Antibody substitutions against a YhcG N-terminal domain-containing protein

The chemical problem at this site on the YhcG N-terminal domain-containing protein was its mixed surface. Aliphatic and aromatic side chains lay among acidic and basic ones on a mostly helical face, so an antibody Fv had to cover nonpolar patches while leaving nearby charges either paired or in water. All structures and binding outcomes here were computed, and none has been checked by experiment.

Target sequence: MKKTKNKSKALTTSAGKEPAKTGALFKDVRSMIEEARLAVAVTVNAGLTMLYWKVGKRIYQEILQRDRAEYGAQIVSSLGRQLSIEYGNGFAEKNLRRMIQFAEIYHDEKIVVSLIRQLRSIA

Starting Fv: VH: QVQLVQSGAEVKKPGASVKVSCKASGYTITNYRMNWMRQAPGQGLEWMGWISHYLGATTYADKFQGRVTFTLDTSISTAYMELSRLRSDDTAVYYCARPGTRQSSLSYWGQGTLVTVSS VL: DVVMTQSPLSLPVTLGQPASISCRSSQSVLFFNVINALHWYLQKPGQSPQLLIYYASHRASGVPDRFSGSGSGTDFTLKISRVEAEDVGVYYCMQNYESPYTFGQGTKLEIK

Structure prediction before any mutation:
């Protein structure tokens, strides 16, 4: 049946042998927690990576389509101000320029998907 | 074929200015940043900054801020780097370079322009 | 500024033997958990620099497969599995993660 159900043992059991039982059980539960946290972190990082690339690509394409230097300067600054108010400093102008750089680096979405798969397999 | 062709060697006196040209062919100059580097004789590479038409932005390394100006003449597909108040330690080969088509590392380099600053 | 430190600065190598060059950055050059903004260049005598490796590990077009790059974050390595006479020159690492973009001091590879 289960490990003891009767509460009357608790007085003695909880005192003398707790380090050994806690050690093995703690390690098992910790492993479960760490595995789940890693899987969540990998998934979130992969999603954010794809988002940053897509945002950078959309801005890059918009600016190239207009072919005007003043538009490029204005739109990146304006979007950075608006997005940082709503979504925080992760979308401020400096990071938008890094997202544009990311899209300048990888023009092909298939390459970005491949990089993301490699990150998930490492984890 | 992407090609960057720079203006010829120059000899200048201290206190003068120099303007190095970098003519681009084989691509649309406004679609890529143009980077500038220099290399003093027997020394390593030093980045000076970049200019981007499509970003409407220019970045200068702090060391050169206030002395260097990057410009583009898009009608003739030419980038310019002008360095003022020259001193003897500005003697170097100056390079323009463009990122690769599928990556932003510097894939295409000009042949270099030797600028000698001496009295 | 991000300081790039190369080791060794002088690298005499016997023809046909491997070579290894280290590059260390003073801070992480990793973009968005995926891209190390770290590149390797070779400057052969009398020539402009040429790109060998981009984003730590990707060979540029036309670069022989005896060249490989590895590392992440702050510690990077360029390896040549078998050095050939045409590999002579100065090797530079460079970061374009943050302005100013910076180069290592260079590693002069020579055949001994």
């Amino acid at each position: 049946m289960k490990k003891t159900k009767n509460k009357s043992k608790a007085l003695t059991t909880s005192a003398g042998k707790e380090p050994a039982k806690t050690g093995a059980l703690f390690k098992d539960v910790r492993s479960m927690i760490e595995e789940a946290r890693l899987a969540v972190a990998v998934t979130v990082n992969a999603g954010l990576t794809m988002l940053y690339w897509k945002v950078g690509k959309r801005i890059y394409q918009e600016i190239l389509q207009r072919d005007r230097a003043e538009y490029g300067a204005q739109i990146v600054s304006s979007l950075g101000r608006q997005l940082s108010i709503e979504y925080g400093n992760g979308f401020a102008e400096k990071n938008l320029r890094r997202m544009i750089q990311f899209a300048e680096i990888y023009h092909d979405e298939k390459i970005v998907v491949s990089l993301i798969r490699q990150l998930r397999s490492i984890a | 074929q992407v090609q960057l062709v720079q203006s010829g060697a120059e000899v200048k006196k201290p206190g003068a200015s120099v303007k190095v040209s970098c003519k681009a062919s084989g691509y649309t100059i406004t679609n890529y940043r143009m980077n500038w580097m220099r290399q003093a004789p027997g020394q390593g590479l030093e980045w000076m900054g970049w200019i981007s038409h499509y970003l409407g932005a220019t970045t200068y390394a702090d060391k050169f801020q206030g002395r260097v100006t990057f410009t583009l003449d898009t009608s003739i597909s030419t980038a310019y780097m002008e360095l003022s108040r020259l001193r003897s330690d500005d003697t170097a080969v100056y390079y323009c370079a463009r990122p690769g088509t599928r990556q932003s590392s510097l894939s295409y380099w000009g042949q270099g322009t030797l600028v000698t600053v001496s009295s | 500024d991000v300081v790039m430190t190369q080791s060794p600065l002088s690298l005499p190598v016997t023809l046909g033997q491997p070579a290894s060059i280290s590059c260390r950055s003073s801070q992480s050059v990793l973009f968005f958990n995926v891209i190390n903004a770290l590149h390797w260049y070779l400057q052969k005598p009398g020539q402009s620099p040429q790109l060998l490796i981009y984003y730590a590990s990707h060979r540029a077009s036309g670069v022989p497969d005896r060249f490989s790059g590895s590392g992440s974050g702050t510690d990077f390595t360029l390896k040549i599995s078998r050095v050939e006479a045409e590999d002579v020159g100065v090797y530079y690492c460079m970061q374009n993660y943050e302005s100013p973009y910076t180069f290592g001091q260079g590693t002069k590879l020579e055949i001994k």

Numbering is sequential along each chain. Binder residues are marked heavy or light, and all others belong to the target. Initially the heavy chain lay mainly over target Y60, I63, L64 and E104, and the light chain over the helical stretch from R98 to I105. Each variant was built on, and compared with, the best design so far, called the baseline.

1. With light I35V and light A37L, the binder was expected to bind much more tightly. In CDR-L1, light I35 had rested against target F102, I105 and Y106, and the shorter valine kept only Y106. Light L37 reached I105, where alanine had made no lasting contact. Heavy T30 and H53 gained hydrogen bonds to target D67, while light V34 left T49 and the light Y97 side chain left R98. Redistributing nonpolar bulk may have seated the whole Fv better, but neither substitution was tested alone. Both entered the baseline.

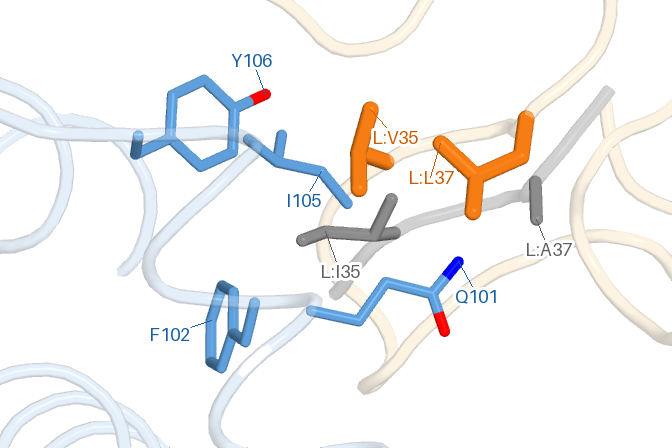
Light I35V and A37L near target Q101, F102, I105 and Y106, with old side chains in gray, new ones in orange and target residues in blue. Each close-up shows one of several predicted models, with close polar atoms joined by dashes; some don't hold up in repeat predictions, and the text doesn't count them.

2. The heavy L55E variant's predicted affinity sank below the baseline. This CDR-H2 leucine had nestled against target I63 and I100. Glutamate kept the main-chain hydrogen bond with A73 and formed a salt bridge with R97, but it lost the nonpolar packing and brought a negative charge close to E104. The salt bridge from heavy R33 to E104 also disappeared, so the new ion pair probably cost more than it returned. Leucine stayed.

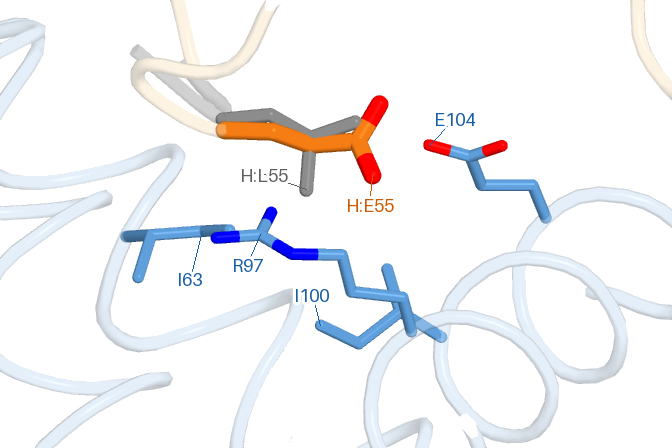
Heavy L55E with target I63, R97, I100 and E104.

3. When heavy A57S was introduced, binding was predicted to improve. Both alanine and serine only grazed target R97 from CDR-H2, so the local contacts did not explain the gain. In the other chain, light Y55 acquired a hydrogen bond to the backbone of target I105. The serine was carried forward.

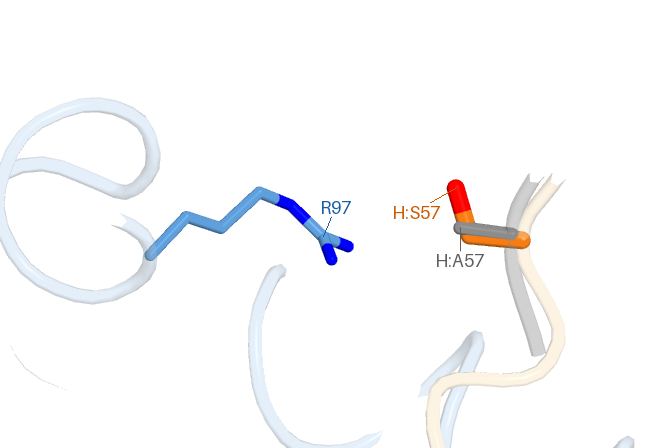
Heavy A57S beside target R97.

4. What light Y97S produced was much weaker predicted binding. The CDR-L3 tyrosine had hydrogen-bonded to target R98 through its backbone, whereas serine hardly met R98. Light E98 gained a salt bridge with target K94, but heavy T30 and H53 lost hydrogen bonds to D67, and heavy N31 left L64. Since serine has the same backbone, the ring may have served to hold the loop in position. The baseline was unchanged.

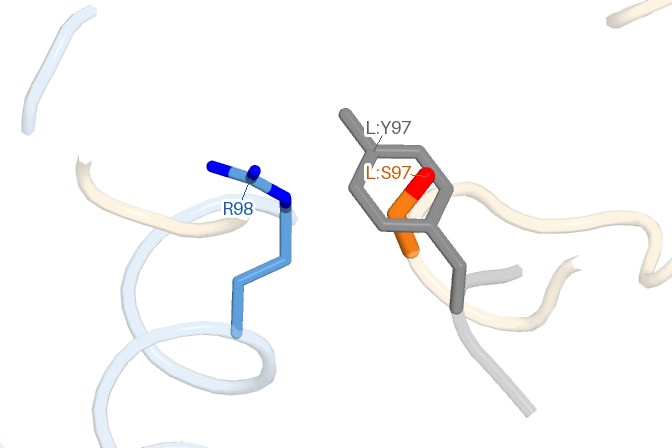
Light Y97S beside target R98.

5. For light F32D, computed binding was far lower. This CDR-L1 ring had sat among target Y52, R98, M99 and F102, and the aspartate variant could not be placed on the target with confidence. An acid might seem a natural partner for R98, but the other neighbours were largely nonpolar, and stripping water from a carboxylate there was probably too costly. Phenylalanine was retained.

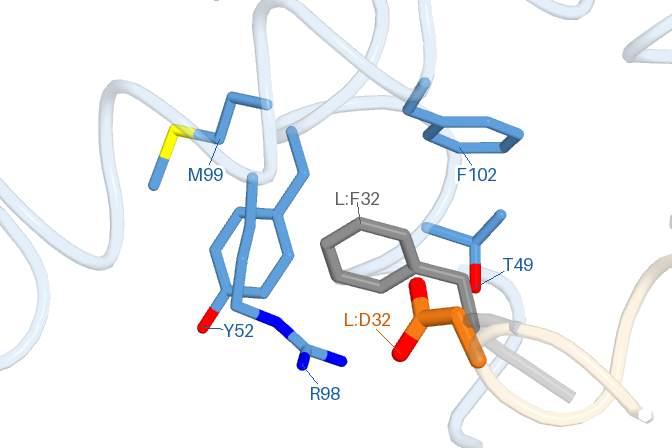
Light F32D with target T49, Y52, R98, M99 and F102.

6. The binder with light Y55V was a far weaker predicted hit than the baseline. From CDR-L2, tyrosine had covered target I105 and Y106 and hydrogen-bonded to the I105 backbone. Valine only brushed those residues, presumably because it lacked the reach, and it had no hydroxyl to offer. Renewed contact between light V34 and target T49 did not compensate, and the substitution was dropped.

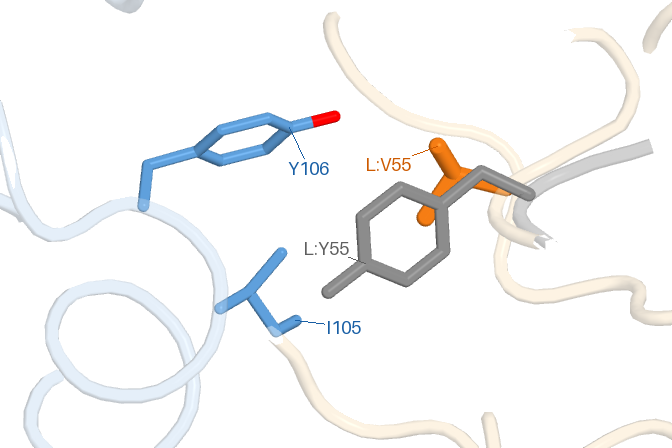
Light Y55V with target I105 and Y106.

7. With heavy T101K and light Y55F, the binder was expected to bind less tightly. In CDR-H3, threonine had skimmed target H107, and lysine skimmed E104 and H107 without forming a salt bridge. Light F55 still lay against target I105 but lost the hydrogen bond and the Y106 contact. Light V35, which touched I105 in this baseline, also withdrew from it. The missing hydroxyl was a plausible cause, though the lysine could have contributed. Neither was kept.

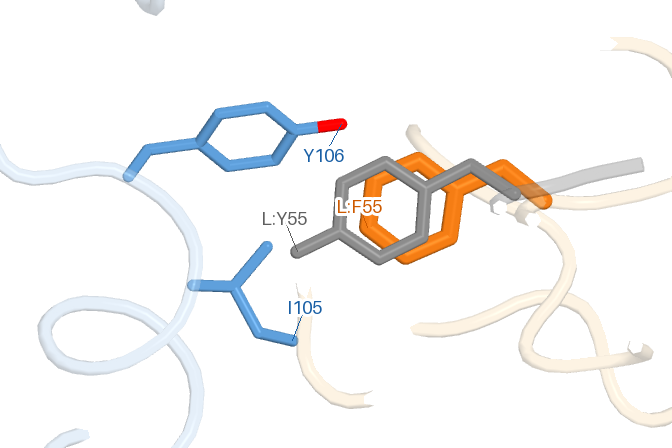
Light Y55F with target I105 and Y106.

8. The heavy G56L variant's predicted affinity fell far below the baseline. The CDR-H2 glycine had been in marginal contact with target A69, G72 and A73. Leucine pressed against A69, E70 and A73, but heavy T30 and H53 lost hydrogen bonds to D67, and heavy N31 came away from L64. The added bulk may have displaced the neighbouring loops, or the turn may have needed glycine's backbone freedom. Glycine stayed.

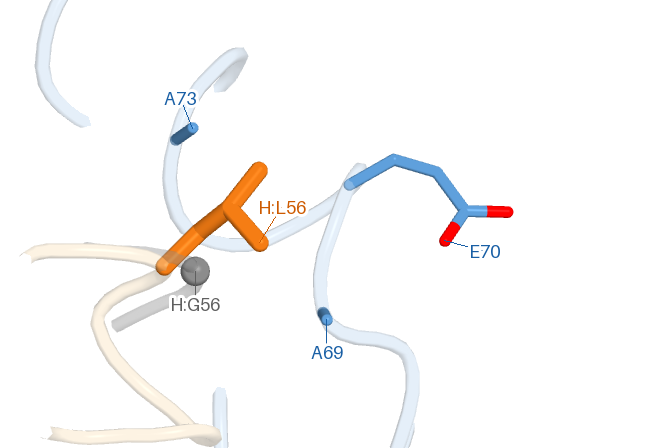
Heavy G56L near target A69, E70 and A73.

9. When heavy Y54N was introduced, binding was predicted to weaken sharply. This CDR-H2 tyrosine had spanned target Y60, I63, L64 and E104 and hydrogen-bonded to E104. Asparagine held on to L64 alone, while heavy N31 lost its L64 contact and heavy H53 its hydrogen bonds to D67. A small amide apparently could not replace a side chain that served both the nonpolar patch and the acid beside it. The baseline stood.

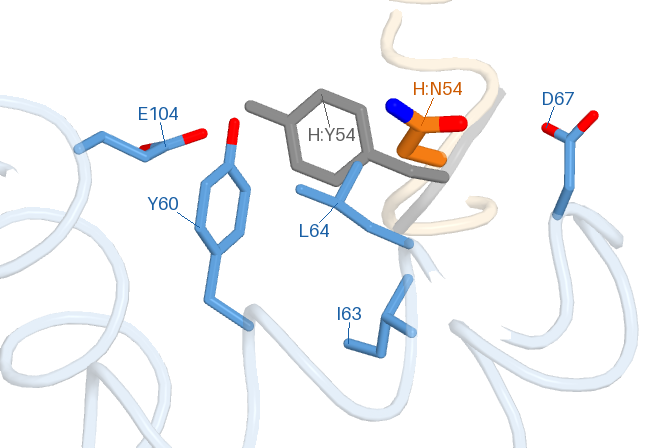
Heavy Y54N with target Y60, I63, L64, D67 and E104.

10. What heavy R33D and heavy L55E produced together was much weaker computed binding. Heavy R33 in CDR-H1 had paired with target E104, and heavy L55 had covered I63 and I100. No reliable bound arrangement emerged for the variant. Repulsion between E104 and the new acids was a likely reason, but heavy L55E had been unfavourable alone and heavy R33D was never tried on its own. Both were discarded.

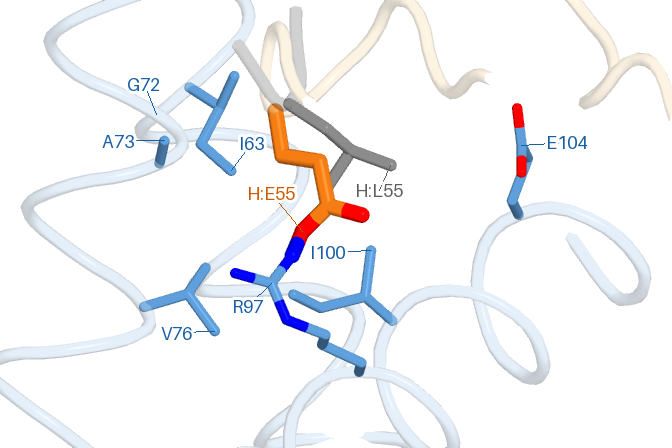
Heavy L55E among target I63, G72, A73, V76, R97, I100 and E104.

11. For heavy L55W with heavy G56W, predicted binding was far lower. The leucine had fitted against target I63 and I100 with its backbone bonded to A73, and the glycine had passed close by A69, G72 and A73. The variant's position on the target was too uncertain to assign contacts. Adjacent tryptophans probably overcrowded this part of CDR-H2, although their effects could not be separated. Neither was carried forward.

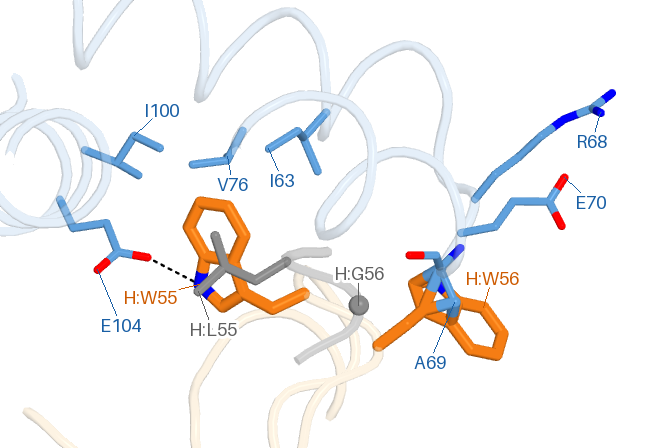
Heavy L55W and G56W among target I63, R68, A69, E70, V76, I100 and E104.

12. The binder with light F31L was modelled as a much weaker hit than the baseline. The CDR-L1 phenylalanine had stretched across target R98, Q101, F102 and I105, while leucine reached only R98 and F102. Light F32 and V34 found new contacts, but the heavy chain loosened at target L64 and D67. This suggested that the breadth of the ring mattered as well as its hydrophobicity. Phenylalanine remained.

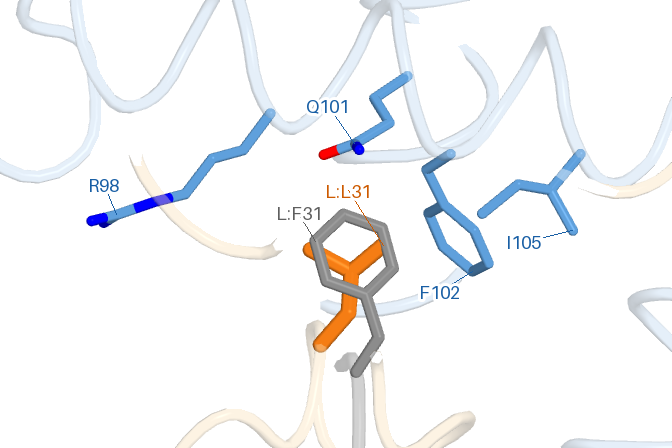
Light F31L with target R98, Q101, F102 and I105.

13. With light N96G, the binder was expected to bind less tightly. The hydrogen bond from this CDR-L3 backbone to target Q101 survived. The losses came elsewhere, as light V35 left I105 and light Y55 gave up both its hydrogen bond to I105 and its contact with Y106. Asparagine may have braced the surrounding loops in a way flexible glycine could not, and it was retained.

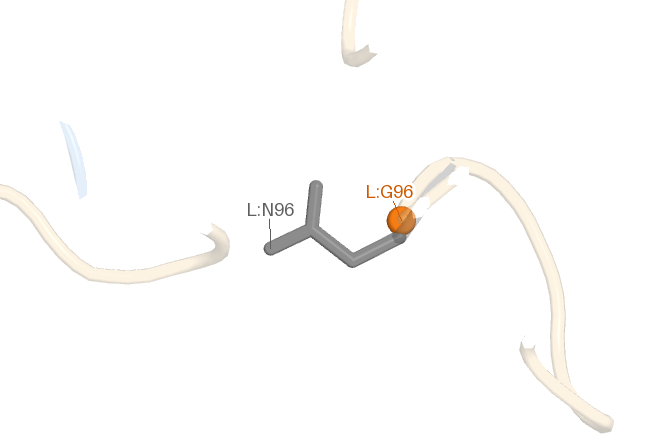
Light N96G, with no target residue near enough to be drawn.

14. The heavy N31H variant's predicted affinity rose above the baseline. In CDR-H1, histidine preserved asparagine's contact with target L64 and added a hydrogen bond to D67. Heavy Y54 stopped packing against E104 but remained hydrogen-bonded to it. The imidazole probably suited this boundary by offering a flat face to the leucine and a donor to the acid. This became the baseline.

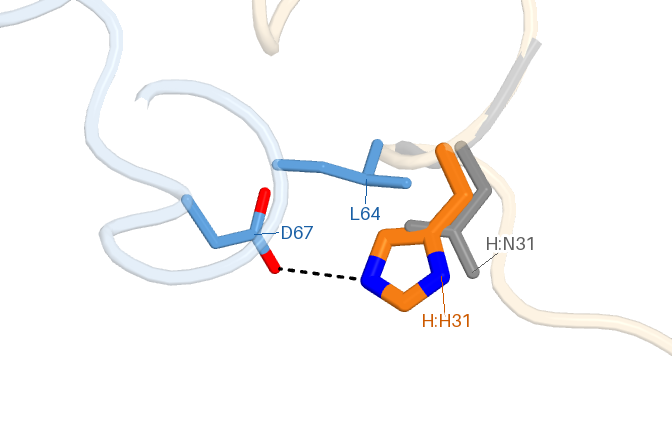
Heavy N31H with target L64 and D67.

15. When heavy L55T and light F31Y were introduced, binding was predicted to weaken greatly. Heavy L55 had covered target I63 and I100, and light F31 had lain across R98, Q101, F102 and I105. The variant gave no trustworthy complex. Threonine may have been too short and polar, or the tyrosine hydroxyl may have lacked room or a partner, but the pairing left the cause open. Neither was kept.

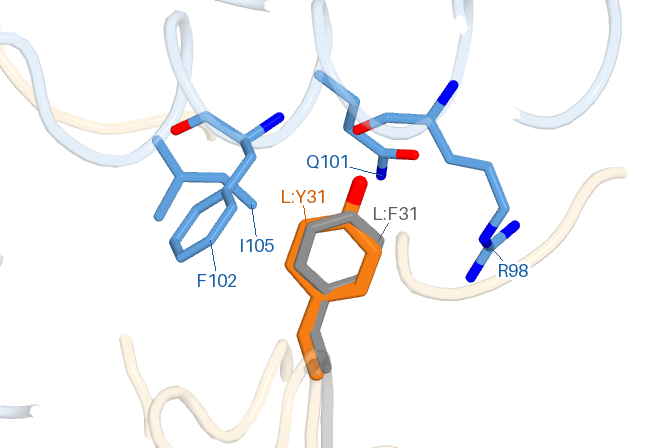
Light F31Y, laid onto the earlier design's pose, with target R98, Q101, F102 and I105.

The best design overall was variant 14, which carried heavy N31H and A57S with light I35V and A37L. Its interface was modelled with confidence, and its predicted binding was far better than that of the start.

Final Fv: VH: QVQLVQSGAEVKKPGASVKVSCKASGYTITHYRMNWMRQAPGQGLEWMGWISHYLGSTTYADKFQGRVTFTLDTSISTAYMELSRLRSDDTAVYYCARPGTRQSSLSYWGQGTLVTVSS VL: DVVMTQSPLSLPVTLGQPASISCRSSQSVLFFNVVNLLHWYLQKPGQSPQLLIYYASHRASGVPDRFSGSGSGTDFTLKISRVEAEDVGVYYCMQNYESPYTFGQGTKLEIK

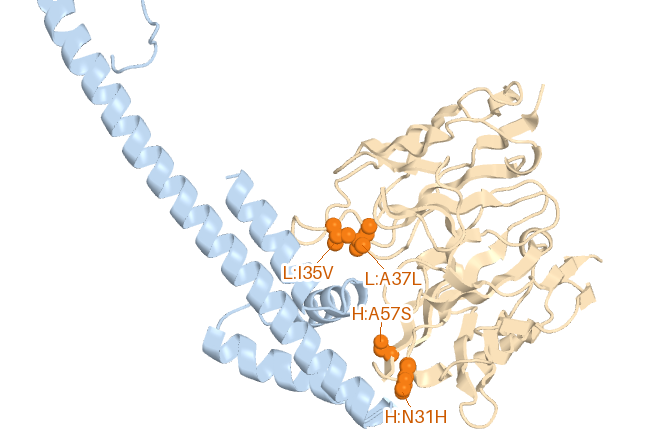
The whole final complex, with the target in pale blue, the binder in pale orange and side chains that differ from the start as orange spheres.

On the light chain, the predictions favoured phenylalanines at 31 and 32 around target R98 and F102, and a tyrosine at 55 to cover I105 and Y106 and bond to the I105 backbone. Light V35 and L37 were favoured as a pair on that same patch. Light N96 and Y97 were better left unshortened, even though their hydrogen bonds to the target came from the backbone.

On the heavy chain, they favoured tyrosine at 54 and leucine at 55 over target Y60, I63, L64 and I100. The target's acids were met by polar partners, with heavy R33 at E104 and heavy T30, H31 and H53 at D67. Small residues suited heavy 56 and 57, glycine and serine respectively. The predictions argued against acids near target E104 or in the pocket around light F32, against bulk at heavy 56, and against trimming the interface aromatics. A new salt bridge or extra packing did not rescue variants that gave up several established contacts in exchange for ill-fitting charge or size.